Researcher: The target is a bacterial four-helix bundle protein. Its sequence, possibly just one domain, is: MGIVRTFEDLECWKKGTRLRREIAITIKQYPDYEKYGIVSQMRRSSRSITHNISEGYGRYHYKENVQFCRTARGSIYELLDQIIVSKDEGYIDLKRYEELRLMITDCTKVLNGYINYLIKAKDK

The starting binder is a 90-residue minibinder: MPAEEERRDLEDEIATDRDIGVVLLGHIEDYVERLRRGERSEKLISSLVRSIREARKNAASIRKKAARLKEVRKEVLKEYVEEARRARRQ

Computed backbone of the complex, before any changes:
């Protein structure tokens, strides 16, 4: 029996998944008046990270893959702004902010390395 | 802490190299499936050979970085012990 693990084996996808899960937990504590504001925005941004990494992998060709991964990177920076706003509004304390920021940094570094490889590979 | 920075950089590089390996494996599997279904071309065979060579280089890179990471982790522990010693002297 072969259990096919595709994009699930990508470290950038795994890091994005951990980040997405932590965001889902974090936004549960936000005030109700943010339900359709920053809570909705953060949910969307965090899910977009892993969605785009997985779709890029499913496209197969390096050129198409890199385009989706660039979109995933954009969603990471969008999420970074959202956690900065969350700290400024007092929805998360400094400790939680630093934890999430470290996770964002780790995901960005691995994703950047992956993107750089894909760019080089698509030109061959 | 210099050793701590190197540790994090190596961990990130290994993670990236693993992702490269996942992509290369996927391409190799596709090339083999196309051959199994009867596709024959010099380009297909060249792509398969190139991907296998890249995968071998990638595996070697991971092994080298993993060996260095093991040593750097020892250095991180030493720096932590030295920091704790300095704190006690104050």
């Amino acid at each position: 029996m072969g259990i096919v693990r595709t994009f699930e084996d990508l470290e950038c996808w795994k890091k994005g998944t951990r980040l997405r899960r932590e965001i889902a937990i974090t936004i549960k504590q936000y005030p109700d008046y943010e339900k359709y504001g920053i809570v909705s925005q953060m949910r969307r941004s965090s899910r977009s990270i892993t969605h785009n990494i997985s779709e890029g992998y499913g496209r197969y060709h390096y050129k198409e893959n890199v385009q989706f991964c660039r979109t995933a990177r954009g969603s990471i920076y969008e999420l970074l702004d959202q956690i900065i706003v969350s700290k400024d509004e007092g929805y998360i304390d400094l400790k939680r902010y630093e934890e999430l920021r470290l996770m964002i940094t780790d995901c960005t570094k691995v994703l950047n390395g992956y993107i750089n490889y894909l760019i080089k590979a698509k030109d061959k | 802490m210099p050793a701590e920075e190197e540790r994090r950089d190596l961990e990130d590089e290994i993670a990236t190299d693993r992702d490269i390996g996942v992509v290369l494996l996927g391409h190799i599997e596709d090339y083999v499936e196309r051959l199994r279904r009867g596709e024959r071309s010099e380009k297909l065979i060249s792509s398969l050979v190139r991907s296998i060579r890249e995968a071998r280089k990638n595996a070697a890179s991971i092994r080298k970085k993993a060996a260095r990471l093991k040593e750097v982790r020892k250095e991180v522990l030493k720096e932590y012990v030295e920091e704790a010693r300095r704190a006690r002297r104050q």

Where does it sit?

Modeller: Mainly its first helix lies across the target's helical residues E11, V110, G113, Y114 and Y117, reaching the loop residues L10 and Y60. All structures and binding outcomes here are computed predictions, not measurements.

Researcher: What happens with D19A+L24K+H27A in the binder?

Modeller: D19 rests against target L10, E11 and Y114 and hydrogen-bonds to the backbone of E11 and C12. L24 grazes target Y62 and Y117, while H27 contacts Y60 and hydrogen-bonds to Y62. The variant ranks far worse and has no reliable placement on the target. Losing those hydrogen bonds may be responsible, but the substitutions cannot be separated. The starting design remains the reference.

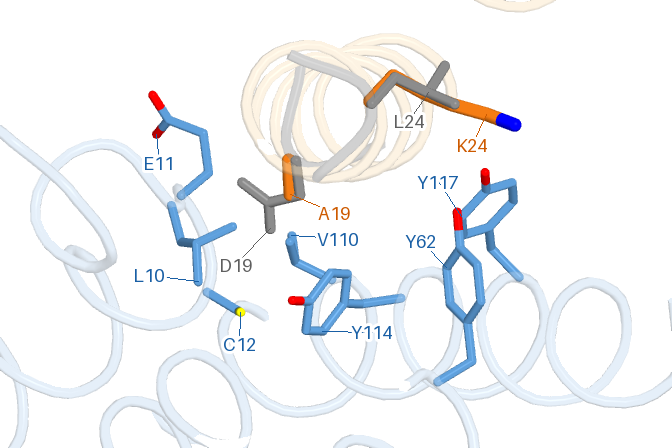
D19A and L24K, overlaid on the starting pose near target L10, E11, C12, Y62 and Y114, with old side chains gray, new ones orange and target residues blue. Dashes in these pictures mark polar contacts in a single prediction; a bond that most other predictions lack is treated as absent in the text.

Researcher: And D12N?

Modeller: Binder D12 lies against target K109 and V110, close to the like charge of D106. The calculation strongly favors this variant, which becomes the reference. N12 keeps the V110 contact and hydrogen-bonds to D106, and binder R8 gains a salt bridge to D106 and contact with L102. The neutral amide probably replaces repulsion with a hydrogen bond at almost the same size.

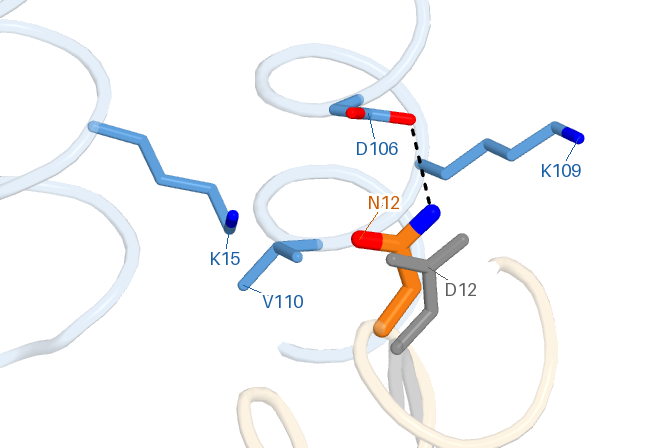
D12N with target K15, D106, K109 and V110.

Researcher: What about T16L+G26N+E29D?

Modeller: Binder T16 sits on target G113 and hydrogen-bonds to the V110 backbone; G26 and E29 have no lasting contact. This ranks better, and all three substitutions enter the reference. L16 covers target G113 and Y114, N26 hydrogen-bonds to Y57, and D29 brushes R5, though binder V22 loses Y57. Leucine may fill the space over the glycine while asparagine reaches a free hydroxyl, but neither can be credited alone.

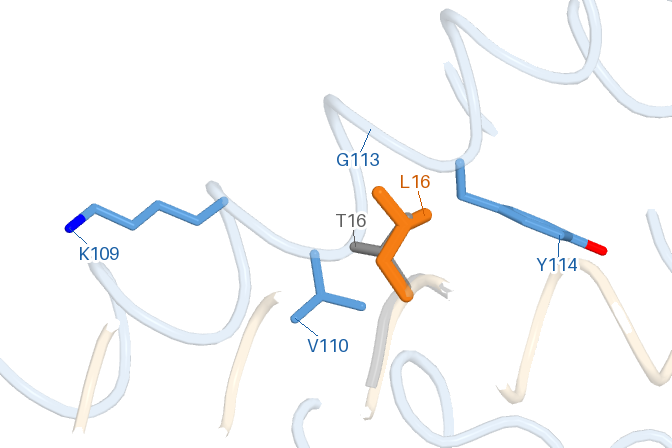
T16L with target K109, V110, G113 and Y114.

Researcher: How does V81A compare?

Modeller: V81, on the binder's second helix, has no regular contact with the target. The ranking is essentially unchanged, so the reference stays. Alanine makes no contact either, as expected this far from the interface.

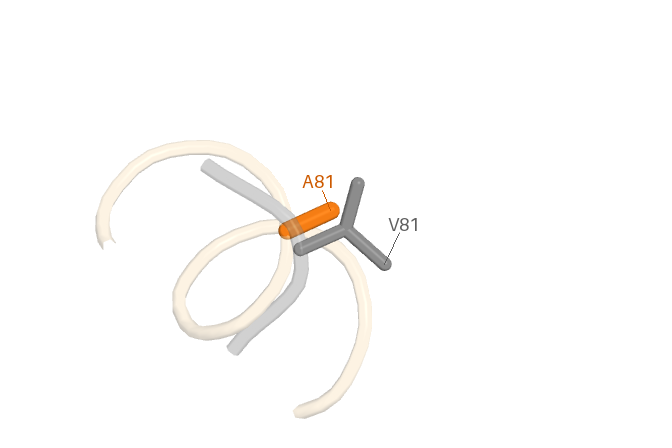
V81A, with no target residue near enough to draw.

Researcher: What does H27N do?

Modeller: In the reference, binder H27 leans on target Y62. The variant is favored by the calculation and becomes the new reference. N27 hydrogen-bonds to Y62, and further hydrogen bonds appear from binder N12 to target K15, N26 to R5, and Y31 to D123. Binder R18 also loses its proximity to the like charge of target K14. The smaller amide may suit the tyrosine better and let the whole helix settle.

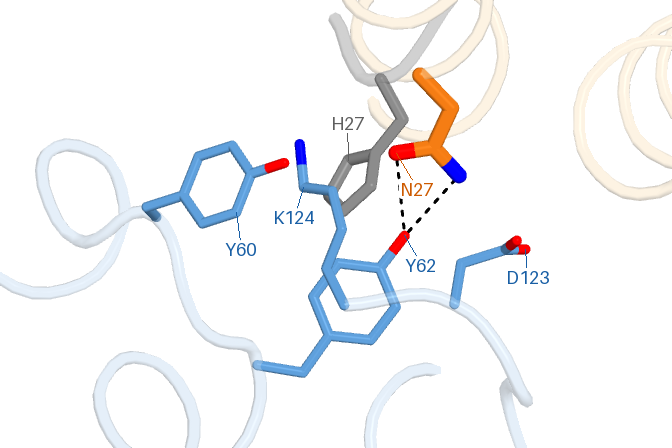
H27N with target Y60, Y62, D123 and K124.

Researcher: And L25V?

Modeller: Binder L25 touches target R5 and forms a backbone hydrogen bond with it. The variant ranks about level and is not kept. Valine loses R5, and the hydrogen bonds from binder N12 to K15 and N26 to R5 disappear, while binder D30 gains a salt bridge to target K124. These changes may offset one another, or simply matter little.

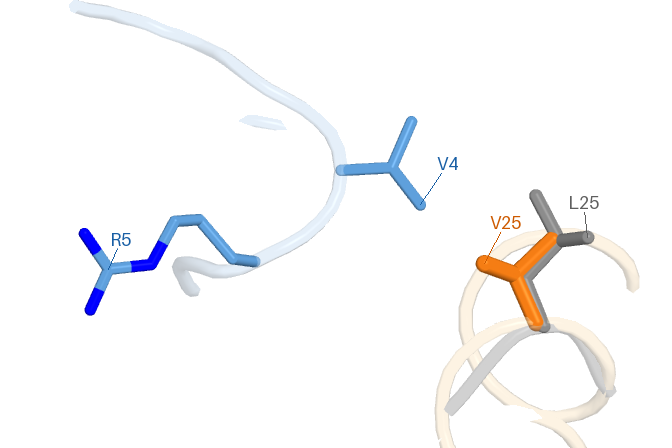
L25V with target V4 and R5.

Researcher: How about L16M+R18Y+R50Y?

Modeller: Binder L16 covers target G113 and Y114, R18 lies against E11, and R50 forms a salt bridge with D123. The calculation disfavors the combination, so the reference stands. M16 touches target K109, V110 and G113 but not Y114, which binder D19 also loses. Y18 contacts target D9 and E11, and Y50 has no stable partner. Weaker packing on Y114 or removing positive charges near acidic residues could each explain the result.

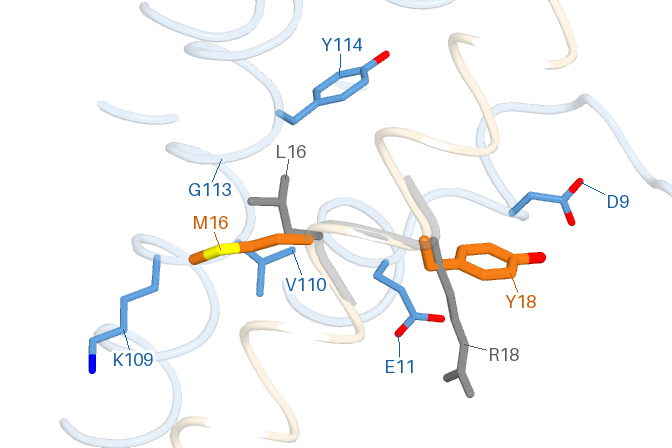
L16M and R18Y with target D9, E11, K109, V110, G113 and Y114.

Researcher: What comes of V22H?

Modeller: Binder V22 nestles against target D9 and L10. The calculation shows no real preference, and valine is retained. Histidine keeps those contacts, reaches target R5 and hydrogen-bonds to Y57, while binder N12 loses its bond to K15. There seems to be room for a larger residue, but the added contacts bring no predicted gain.

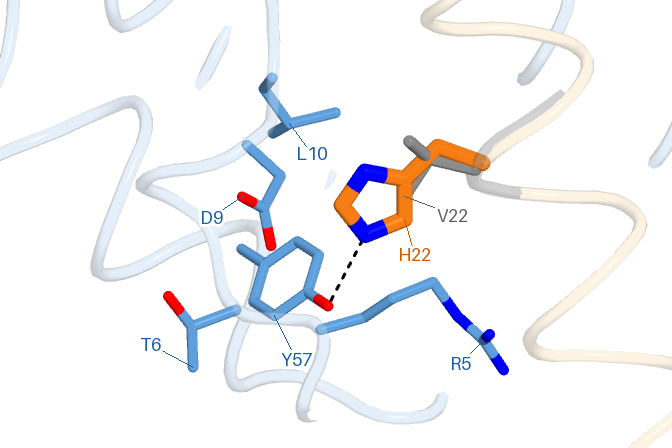
V22H with target R5, T6, D9, L10 and Y57.

Researcher: And L25W?

Modeller: This again replaces the binder leucine beside target R5. It ranks much like the reference, which is kept. Tryptophan only skims R5, and the bond from binder N12 to target K15 is absent. With both valine and tryptophan tolerated, position 25 probably contributes little.

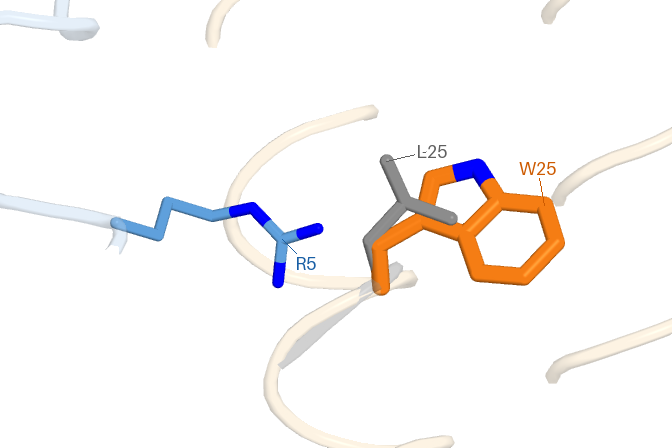
L25W with target R5.

Researcher: What about L16V+N27P+N58T?

Modeller: Binder L16 lies over target G113 and Y114, N27 hydrogen-bonds to Y62, and N58 has no persistent contact. The variant ranks worse and is set aside. V16 touches V110 and G113 but misses Y114, and neither P27 nor T58 engages the target. Hydrogen bonds from binder N12, N26 and D30 to target K15, R5 and Y60, respectively, vanish too. Proline may distort the helix, although the shorter residue at 16 could also contribute.

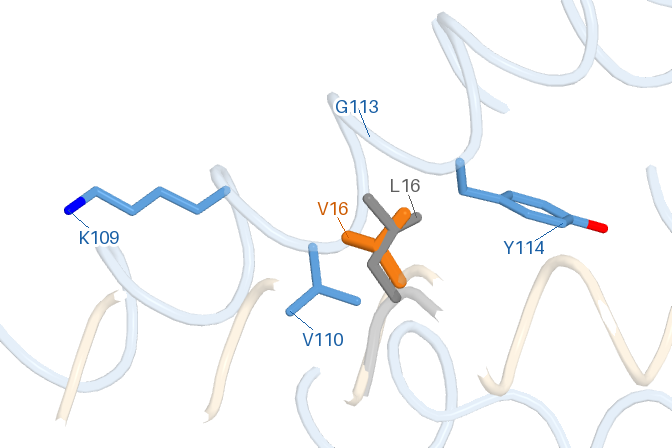
L16V with target K109, V110, G113 and Y114.

Researcher: How does L16R+D30S+E54N fare?

Modeller: Alongside the L16 contact with target G113 and Y114, this alters binder D30, which touches and hydrogen-bonds to Y60, and E54, which hydrogen-bonds to Y117. It is strongly disfavored, with no dependable bound arrangement, and the reference holds. Arginine may fit poorly on that largely nonpolar patch, and the shorter residues may not reach the tyrosines, but the causes are not separable.

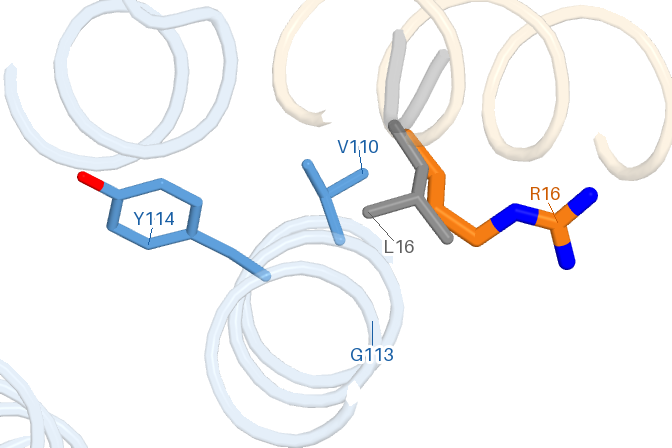
L16R with target V110, G113 and Y114.

Researcher: And D19N?

Modeller: Binder D19 sits among target L10, E11 and Y114, hydrogen-bonded to the E11 and C12 backbone. The substitution is disfavored by the calculation, so aspartate stays. Asparagine keeps the same contacts, but binder N12 and A15 lose target V110, and N12 loses its bond to K15. The local contacts do not explain the drop. Plausibly, backbone NH groups near the start of a target helix prefer a charged carboxylate to a neutral amide.

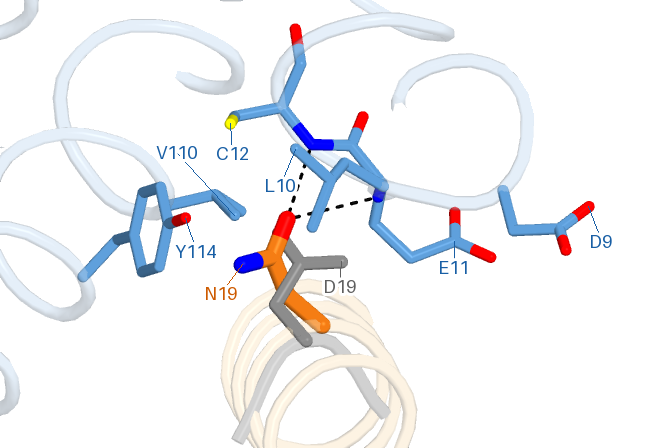
D19N with target D9, L10, E11, C12, V110 and Y114.

Researcher: What does A15K do?

Modeller: Binder A15 fits against target E11 and V110. Lysine ranks far worse, yields no trustworthy docked structure and is not adopted. Although it might seem a good partner for E11, the space is probably too tight for a long side chain, and target K15 nearby could repel it.

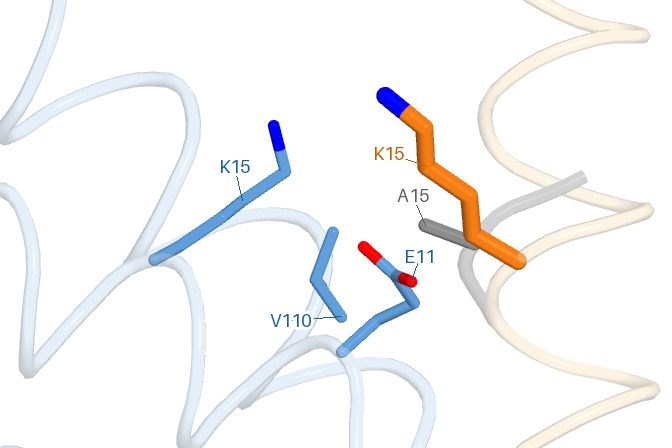
A15K with target E11, K15 and V110.

Researcher: How about N12I+D19V+Y31Q?

Modeller: Binder N12 hydrogen-bonds to target K15 and D106, D19 to the E11 and C12 backbone, and Y31 to D123. The calculation strongly disfavors this variant, leaving the reference in place. I12 lies against target D106, K109 and V110, and V19 against L10, E11 and Y114, both without hydrogen bonds, while Q31 loses contact. Binder L16 also shifts from Y114 toward V110. Covering polar groups without bonding to them is a likely cost, though no single substitution can be blamed.

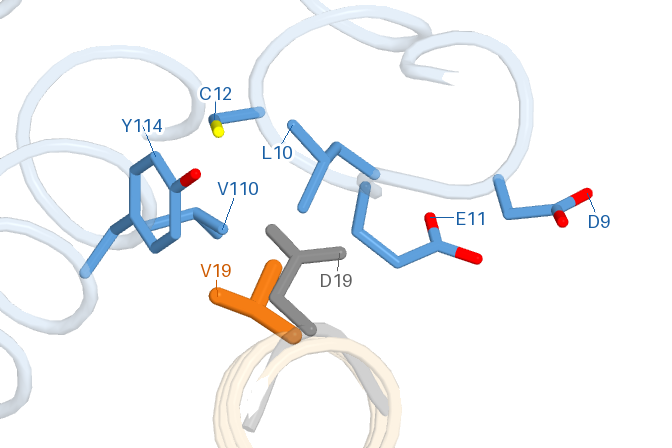
D19V with target D9, L10, E11, C12, V110 and Y114.

Researcher: And D9E in the binder?

Modeller: Binder D9 forms a salt bridge with target K109. The ranking hardly moves, and the reference is unchanged. Glutamate makes no consistent contact, which suggests that this salt bridge is dispensable.

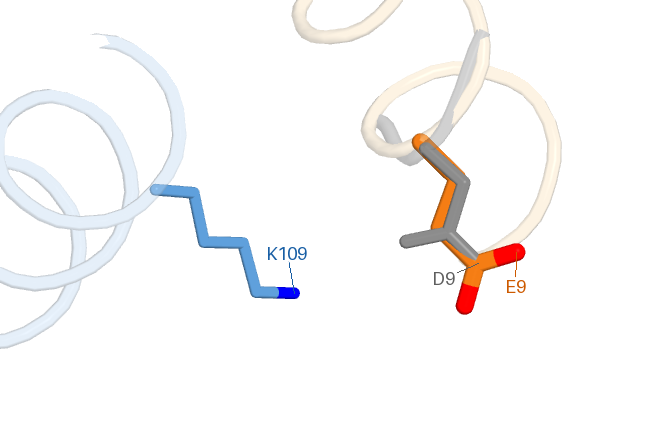
D9E with target K109.

Researcher: What happens with N26G+S47D+E82K?

Modeller: Binder N26 hydrogen-bonds to target R5 and Y57, S47 grazes D123, and E82 has no regular partner. This ranks worse and is not carried forward. G26 and K82 make no lasting contact, and D47 brings a like charge near D123. Binder V23 also loses target L118, L25 its packing on R5, and D30 its hydrogen bond to Y60. The missing amide, glycine's flexibility and charge repulsion are all possible causes.

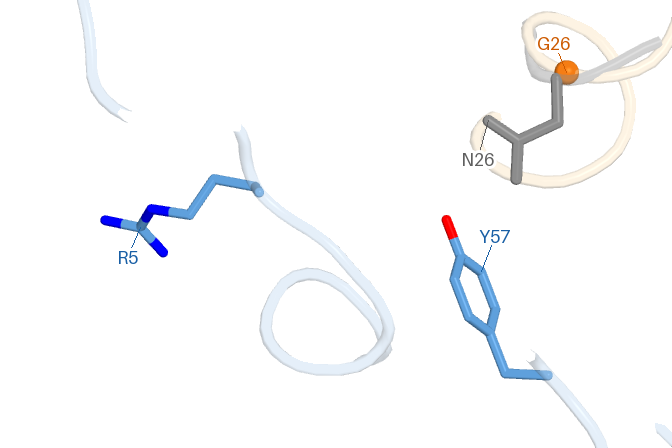
N26G with target R5 and Y57.

Researcher: And R18Q+D19N+L25A?

Modeller: Binder R18 touches target E11, D19 bonds to the E11 and C12 backbone, and L25 meets R5. The variant is disfavored, so the reference remains. Q18 and N19 keep their contacts, while A25 only brushes R5. Binder N12 and A15 lose target V110 and V23 loses L118, whereas D30 gains a salt bridge to K124 and S47 a hydrogen bond to D123. D19N alone also ranks worse and loses V110, so it may be sufficient explanation.

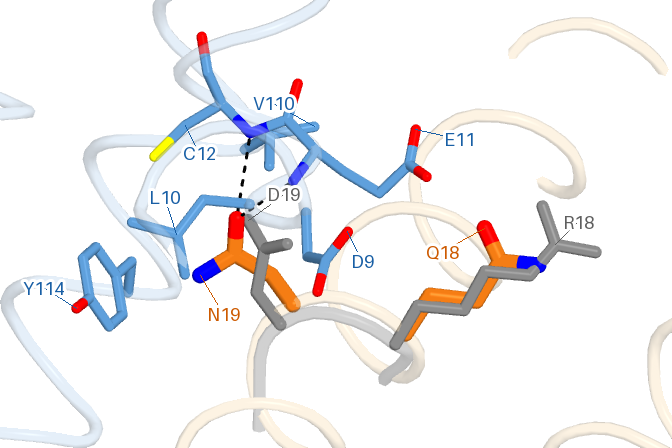
D19N and R18Q with target D9, L10, E11, C12, V110 and Y114.

Researcher: Which design is best overall?

Modeller: The one carrying D12N+T16L+G26N+H27N+E29D. It ranks far better than the start, and its interface is predicted with confidence. Its sequence is: MPAEEERRDLENEIALDRDIGVVLLNNIDDYVERLRRGERSEKLISSLVRSIREARKNAASIRKKAARLKEVRKEVLKEYVEEARRARRQ

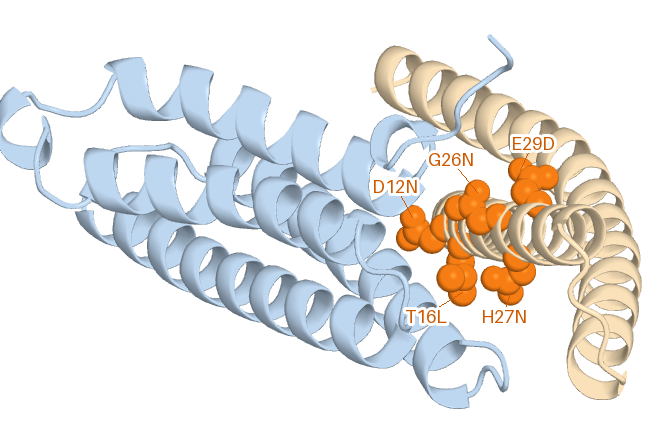
The whole final complex, with the target pale blue, the binder pale orange and side chains that differ from the start as orange spheres.

Researcher: What does this target want from a binder?

Modeller: The predictions favor a helix combining close packing with well-placed polar groups. Single substitutions give the clearest evidence: a neutral amide at binder position 12 beside target D106, a small residue at 15 against E11 and V110, aspartate at 19 for the E11 and C12 backbone, and asparagine at 27 for Y62.

Evidence from combined substitutions is less certain, but supports leucine at binder position 16 over target G113 and Y114, and asparagine at 26 for R5 and Y57. In the final model, binder I20 and V23 add nonpolar contact with target Y117, while D30 and E54 hydrogen-bond to Y60 and Y117, respectively, and R8 and R50 pair with D106 and D123. Binder positions 9, 22, 25 and 81 tolerate the changes tried.

The predictions argue against a negative charge at binder position 12, a long charged side chain at 15 and loss of the carboxylate at 19. More tentatively, they discourage proline or glycine in this stretch of the contact helix, an acid beside target D123, and nonpolar replacements for the hydrogen-bonding residues.